How does a small helical protein grip a surface that is part grease and part charge? Our target is a NUDIX domain-containing protein from Spirulina, and the site mixes leucines, a proline and a tryptophan with glutamines and aspartates. A binder has to cover the nonpolar groups without leaving the polar ones short of partners.

Here is the target: MAKKSKIRVIALALIHRGDDLFLSLGRDPETGREFCRALGGGVEFGETSADALRREFQEELQAELANVAYLGCIESLFTYNNIPHHEIIQLYRADFVDQKFYDLDVITFHEGDGCAKAERTKEARWIPLGELQTNPDRLVPAACWQYLDELAL

And here is the starting design, a 64-residue minibinder: SYEAFIESLRQAAEAFEAETGVPRSYLLAFLRGAEEQGVPEEVVARRFARFKALLLRRHLREQQ

A model of the two together, with the target as the first chain:
Amino acid sequence: MAKKSKIRVIALALIHRGDDLFLSLGRDPETGREFCRALGGGVEFGETSADALRREFQEELQAELANVAYLGCIESLFTYNNIPHHEIIQLYRADFVDQKFYDLDVITFHEGDGCAKAERTKEARWIPLGELQTNPDRLVPAACWQYLDELAL
Amino acid sequence: SYEAFIESLRQAAEAFEAETGVPRSYLLAFLRGAEEQGVPEEVVARRFARFKALLLRRHLREQQ
């Protein structure tokens, strides 16, 4: 067992454009499973989850958020790259302040791991809800489906 | 029981698909997430009804 088993607090934002959700794209290198999820990042000591959300969007996308509203808490237990993860997710809805983000179909960003610039390059896209129809389990965590009624889709 | 409650909504999702043509897959994913988190029945019922309405409105928009 690795000594790095710990619970992380994560802030994520559901942002929509019509019927599209702004989601990061991922693939599990062990299973080949493709998935997508709302963007955000880890809550650091001394900040609220709403502040962490705003900080992460600034750091990764240079994006300011508006209309940040809390939706709920998700307990997310999953395996990625053959490693178990345990996240407490503070889920929000939000909008981008700058309209340019609604005009881009793909945004490439760097997901930092702290002090190093050896971070991963990732994509975020506007994913139509209809694209998830045949494989809704692509949207992770699954409990995000519980909150889509809170969006003006 | 909670399990029986969730099963009743699975059956409602199937009926909704039969009546409207909206794929039940969305509602089944919704129910999996609710069950995993142990979401209280009254909350699930309210959200389920709202999500059905959202899905139907979207579906009708796509039909023109």

All the structures and effects we discuss are computational predictions, judged at the interface rather than measured. We compare each mutant with the incumbent, the best design so far.

## Mutant 1: Y26F+F51G

With Y26F+F51G, the modelled interface improves. In the binder's second helix, Y26 hydrogen-bonds to the backbone of target L129 and packs against L129, Q133 and W145. Phenylalanine gives up that bond but also reaches L132, P136 and L148, a largely nonpolar patch. In the third helix, F51 lay against target W145 and L148, whereas glycine only grazes L148 and D149.

Removing one ring may make room for the other, though we cannot divide the credit. Binder F30 also gains L148, while F30 and R47 lose hydrogen bonds to target Q146. This mutant becomes the incumbent.

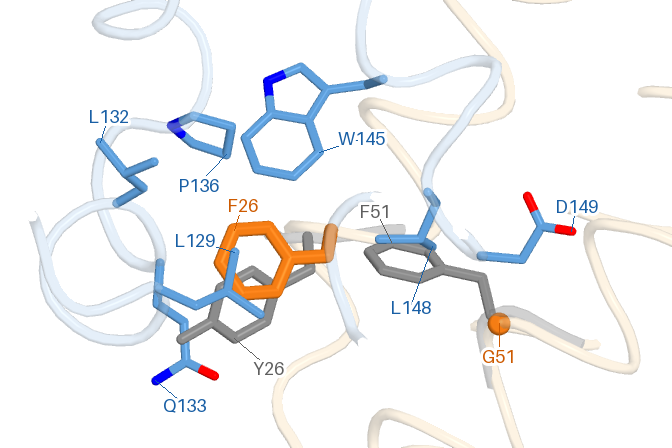
Y26F+F51G beside target L129, W145 and L148, with old side chains gray, new ones orange and target residues blue. In every panel, a dashed line is a polar contact in that particular model; the text follows the consensus of the predictions, so the two can differ.

## Mutant 2: E36S

E36S is predicted to be beneficial. This second-helix position merely brushes target A143, whether it holds glutamate or serine, so the contacts do not explain the gain. We carry S36 forward alongside F26 and G51.

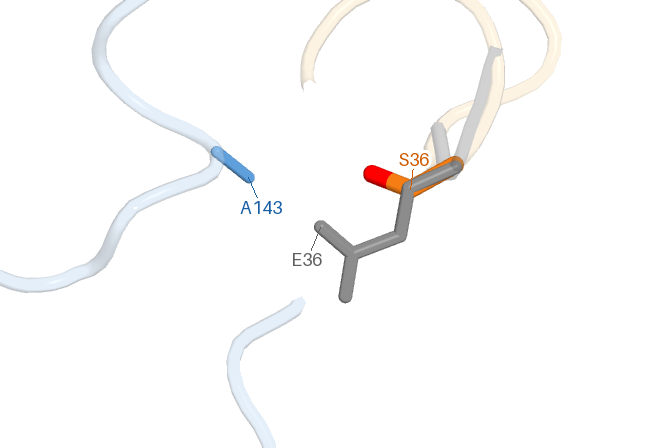
E36S near target A143.

## Mutant 3: F30W

F30W is predicted to be severely damaging. Binder F30, in the second helix, rests against target Q146 and L148; with tryptophan, no reliable binding pose emerges. The larger ring may not fit that space.

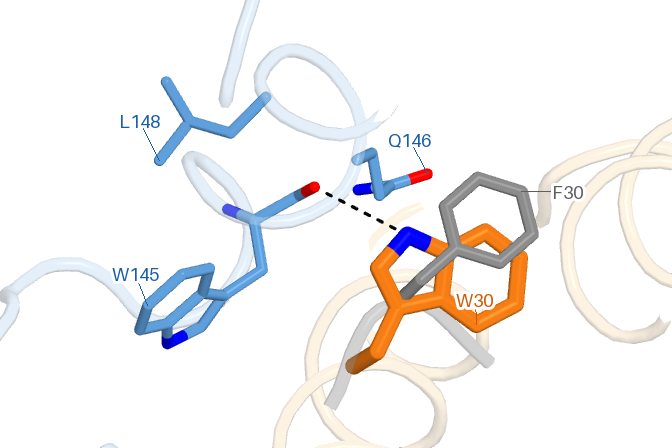
F30W with target W145, Q146 and L148.

## Mutant 4: F26H+L55G

F26H+L55G sharply reduces predicted binding, and the binder cannot be placed with confidence. Histidine brings a smaller, polar ring to the nonpolar patch that F26 covers. Third-helix L55 only skims target L129, L148 and A152, but glycine could loosen the helix. Either mutation may be responsible.

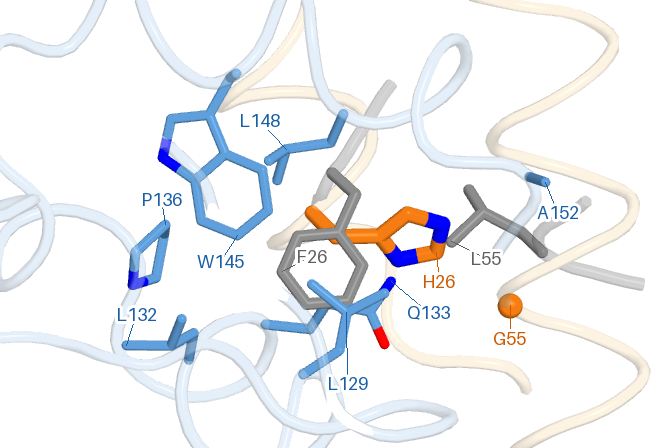
F26H+L55G among target L129, W145, L148 and A152.

## Mutant 5: L27M+R58N

For L27M+R58N, the modelled interface deteriorates badly. Second-helix L27 hardly reaches target L148, and methionine makes no lasting contact. Third-helix R58 has more to lose: it forms a salt bridge with target D19, hydrogen-bonds to the backbones of D19, A152 and L153, and packs against L129. Short, neutral asparagine keeps none of this, making it the likelier cause.

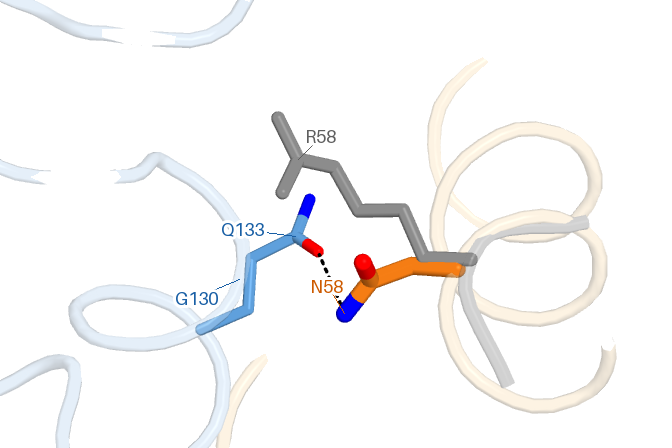
R58N with target G130 and Q133, the old binder overlaid on the new pose.

## Mutant 6: F30V

F30V is predicted to be strongly deleterious, leaving no trustworthy pose. Valine probably falls short of target Q146 and L148, and its branched side chain is less comfortable in a helix. Together with the tryptophan result, this suggests that position 30 needs a particular size and shape.

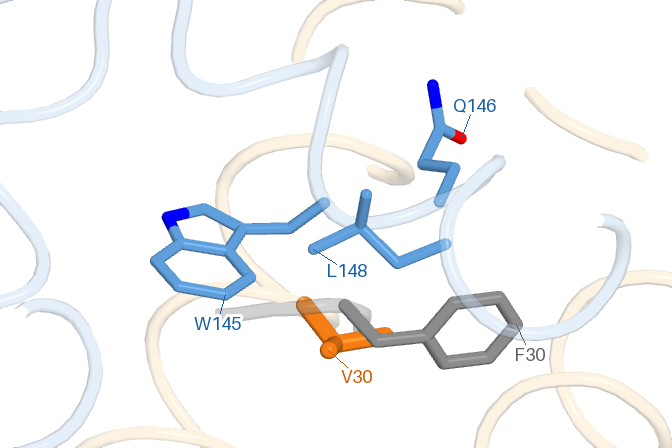
F30V beside target W145, Q146 and L148.

## Mutant 7: A29W

A29W is predicted to impair binding greatly. The methyl group of binder A29 sits against target P136 and W145, and with tryptophan there the complex has no dependable arrangement. Crowding is the natural inference.

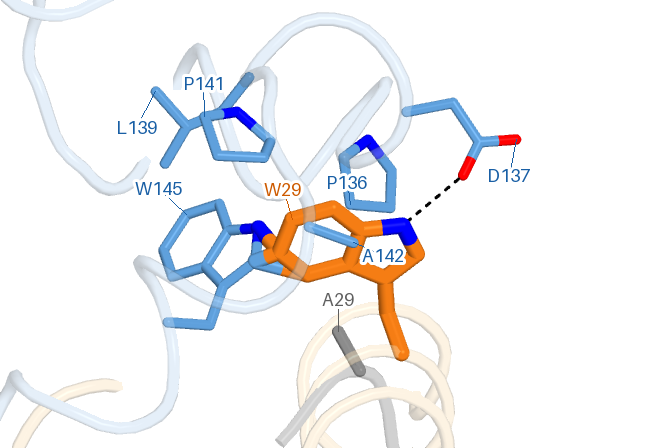
A29W amid target P136, D137, A142 and W145.

## Mutant 8: A29S

With A29S, predicted binding is reduced. Serine still meets target W145 but loses P136, and the contacts of binder F26 with P136 and binder Q37 with target E75 also go. Serine is small, so the trouble may be its hydroxyl facing nonpolar rings.

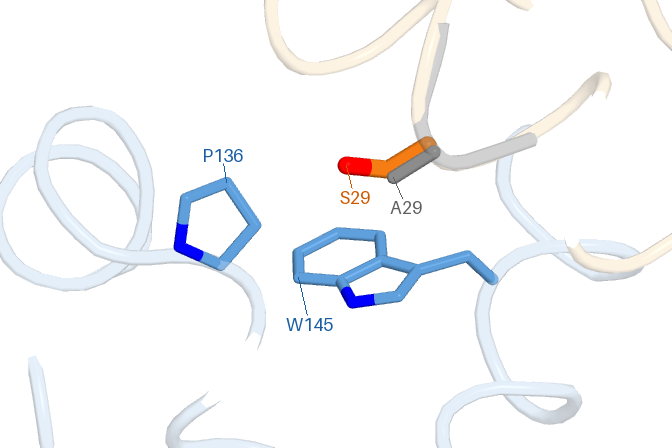
A29S next to target P136 and W145.

## Mutant 9: R50Y

R50Y is predicted to be highly damaging. From the third helix, R50 forms a salt bridge with target D149 and hydrogen-bonds to its backbone. Tyrosine packs against L148 and D149 but makes neither polar interaction. Binder F30 and R47 regain contact with target Q146, while F26 slips off L129 and L132. Extra packing seems a poor substitute for the charge pair.

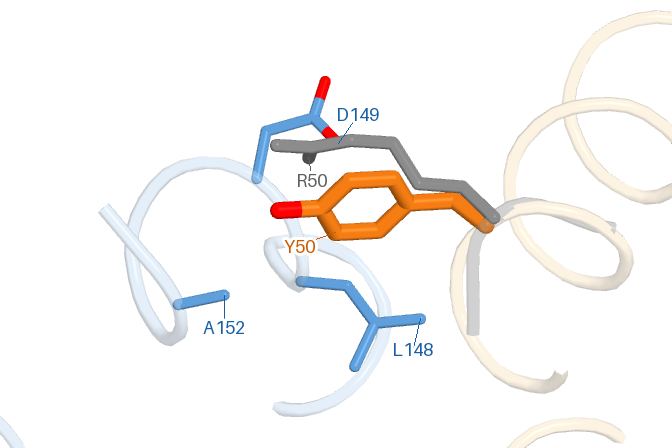
R50Y with target L148, D149 and A152, the old binder superposed on the new pose.

## Mutant 10: F26R+R46Q

The modelled interface deteriorates drastically with F26R+R46Q, and no convincing pose remains. Binder R46, in the third helix, has no persistent target contact to lose. Suspicion therefore falls on position 26, where arginine would push a charge among the target's leucines and W145.

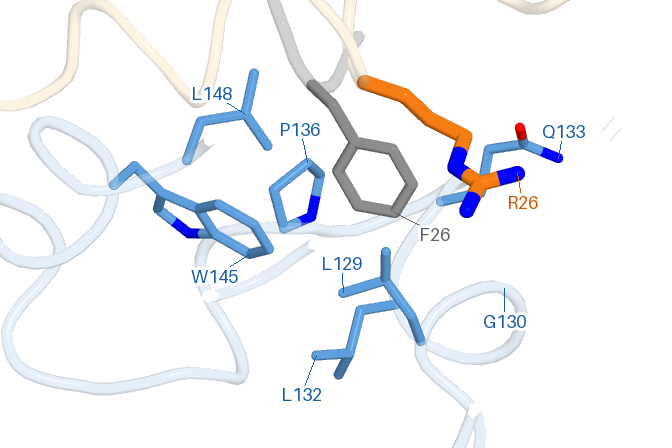
F26R near target L129, L132, W145 and L148, the mutant overlaid on the incumbent's pose.

## Mutant 11: F30L+R58N

F30L+R58N is predicted to be very deleterious, and the binder's placement becomes uncertain. Leucine stays nonpolar but lacks the flat ring that meets target Q146 and L148, while asparagine lacks the charge that pairs with D19. Since R58N has appeared in a poor mutant already, we cannot judge leucine separately.

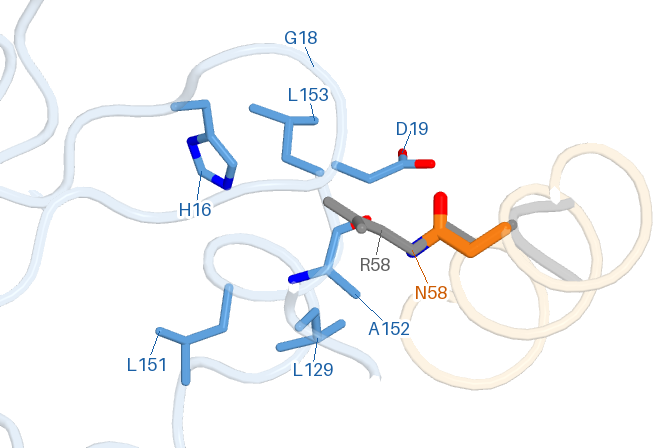
R58N near target D19, L129, A152 and L153, the mutant placed in the incumbent's pose.

## Mutant 12: R58N+R61K

Predicted binding is much reduced by R58N+R61K. Lysine preserves the salt bridge from binder position 61 to target D19. N58, however, leaves D19 to pack against G130 and hydrogen-bond to Q133. The pose shifts: binder P23 and S25 lose their contacts with Q133, and F26 loses L129. Apparently a positive charge at 61 cannot stand in for R58.

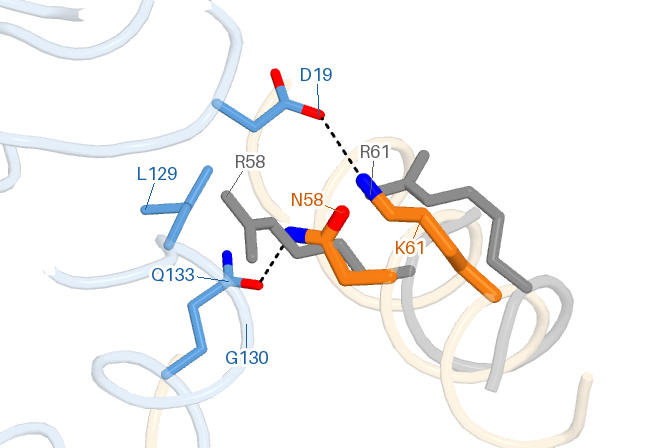
R58N+R61K with target D19, L129, G130 and Q133, the old binder overlaid on the new pose.

## Mutant 13: A29V

A29V is predicted to impair binding severely. Valine keeps target P136 but loses W145. Binder L55 and R58 pick up target Q133 as P23 and S25 let go of it, and F26 loses L129. Even modest bulk seems to unseat the helix. With serine and tryptophan, this suggests that position 29 must be both tiny and nonpolar.

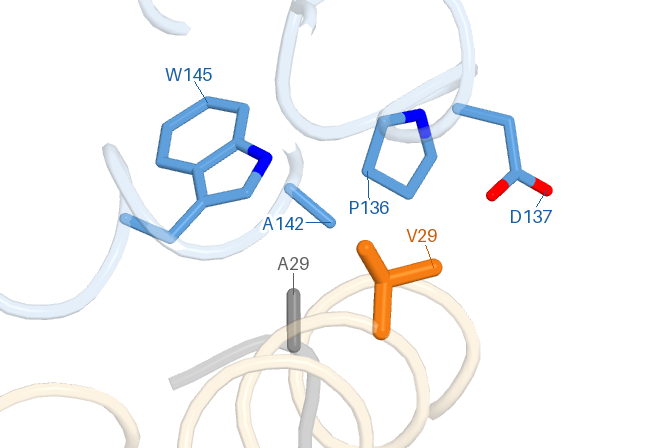
A29V beside target P136, D137, A142 and W145.

## Mutant 14: Q11R

Q11R is predicted to be roughly neutral. Neither side chain at this first-helix position stays in touch with the target. Binder R58 does lose its hydrogen bonds to the backbones of target A152 and L153, at little apparent cost. The incumbent stays, with Q11.

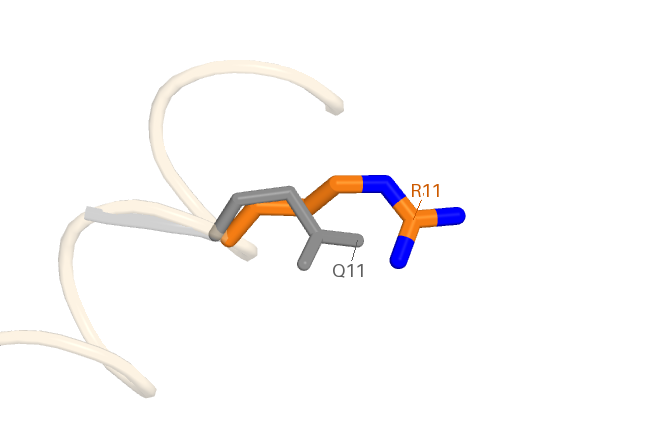
Q11R, with no target residue near enough to draw.

## Mutant 15: R47I+R50A

R47I+R50A is predicted to be extremely damaging, with no credible pose. Third-helix R47 lies against target Y147 and D149, and R50 pairs with D149. Removing both positive charges probably leaves that aspartate without a partner, though we cannot separate their contributions.

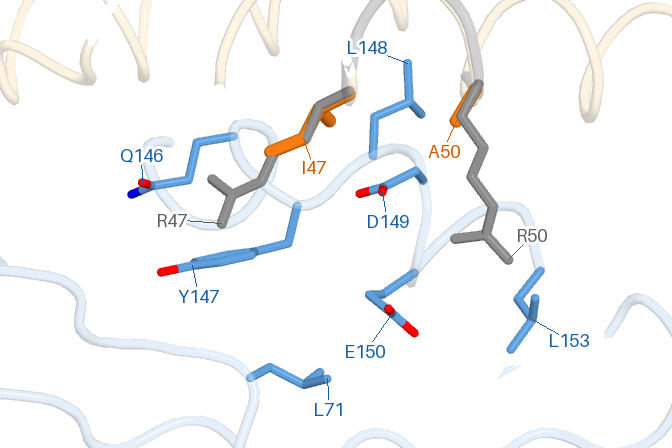
R47I+R50A near target Y147, D149 and E150, the mutant superposed on the incumbent's pose.

## Mutant 16: L27A+R50G

With L27A+R50G, the modelled interface deteriorates steeply. Alanine gives up the faint contact of L27 with target L148, and glycine scarcely meets D149, losing the salt bridge and hydrogen bond. Despite some new contacts elsewhere, binder F26 again leaves target L129 and L132. The resemblance to R50Y points to the missing arginine, although L27A may contribute.

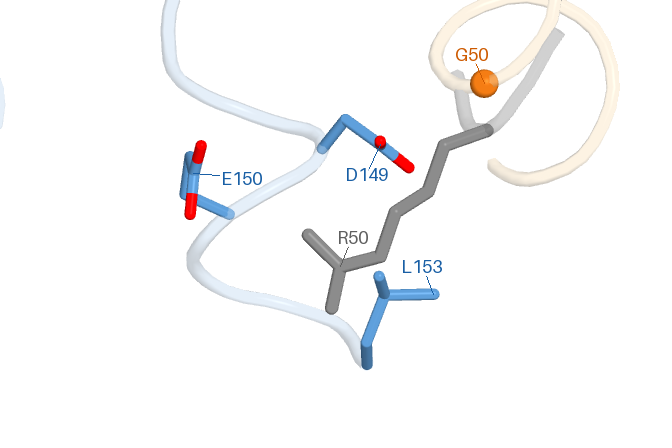
R50G with target D149, E150 and L153.

## Mutant 17: F26P

F26P is predicted to impair binding profoundly, and no pose can be trusted. Proline removes the aromatic ring that spans target L129, W145 and L148, and it may distort the second helix as well.

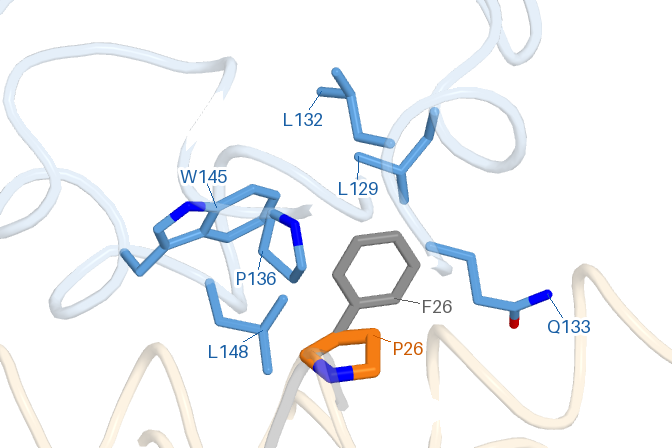
F26P among target L129, P136, W145 and L148, the mutant overlaid on the incumbent's pose.

## What the target asks for

The best design overall is mutant 2, carrying Y26F+E36S+F51G. It is predicted to improve on the starting design, and its interface is modelled with confidence.

Its sequence is: SYEAFIESLRQAAEAFEAETGVPRSFLLAFLRGAESQGVPEEVVARRFARGKALLLRRHLREQQ

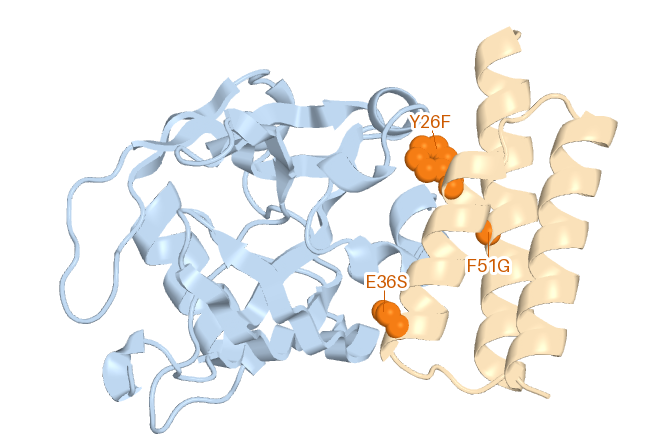
The final complex, with the target pale blue, the binder pale orange and side chains that differ from the start shown as orange spheres.

The predictions favor a closely fitted nonpolar centre on the binder's second helix: F26 across the target's leucines, P136 and W145; tiny A29 against P136 and W145; and F30 against Q146 and L148. They favor glycine at 51 when paired with F26 and, for unclear reasons, serine at 36.

Around that centre, they favor long, positive side chains facing the target's aspartates: R50 at D149 and R58 at D19, though R58 was only ever changed alongside another residue. Binder R47 and R61 support those same sites, while R32 pairs with target D137 and Q37 hydrogen-bonds to the backbone of target E75; none of these was tested alone.

On this modelled evidence, avoid proline and probably polar side chains at 26, bulk or a hydroxyl at 29, a change of size at 30, and the loss of arginine at 50 or 58.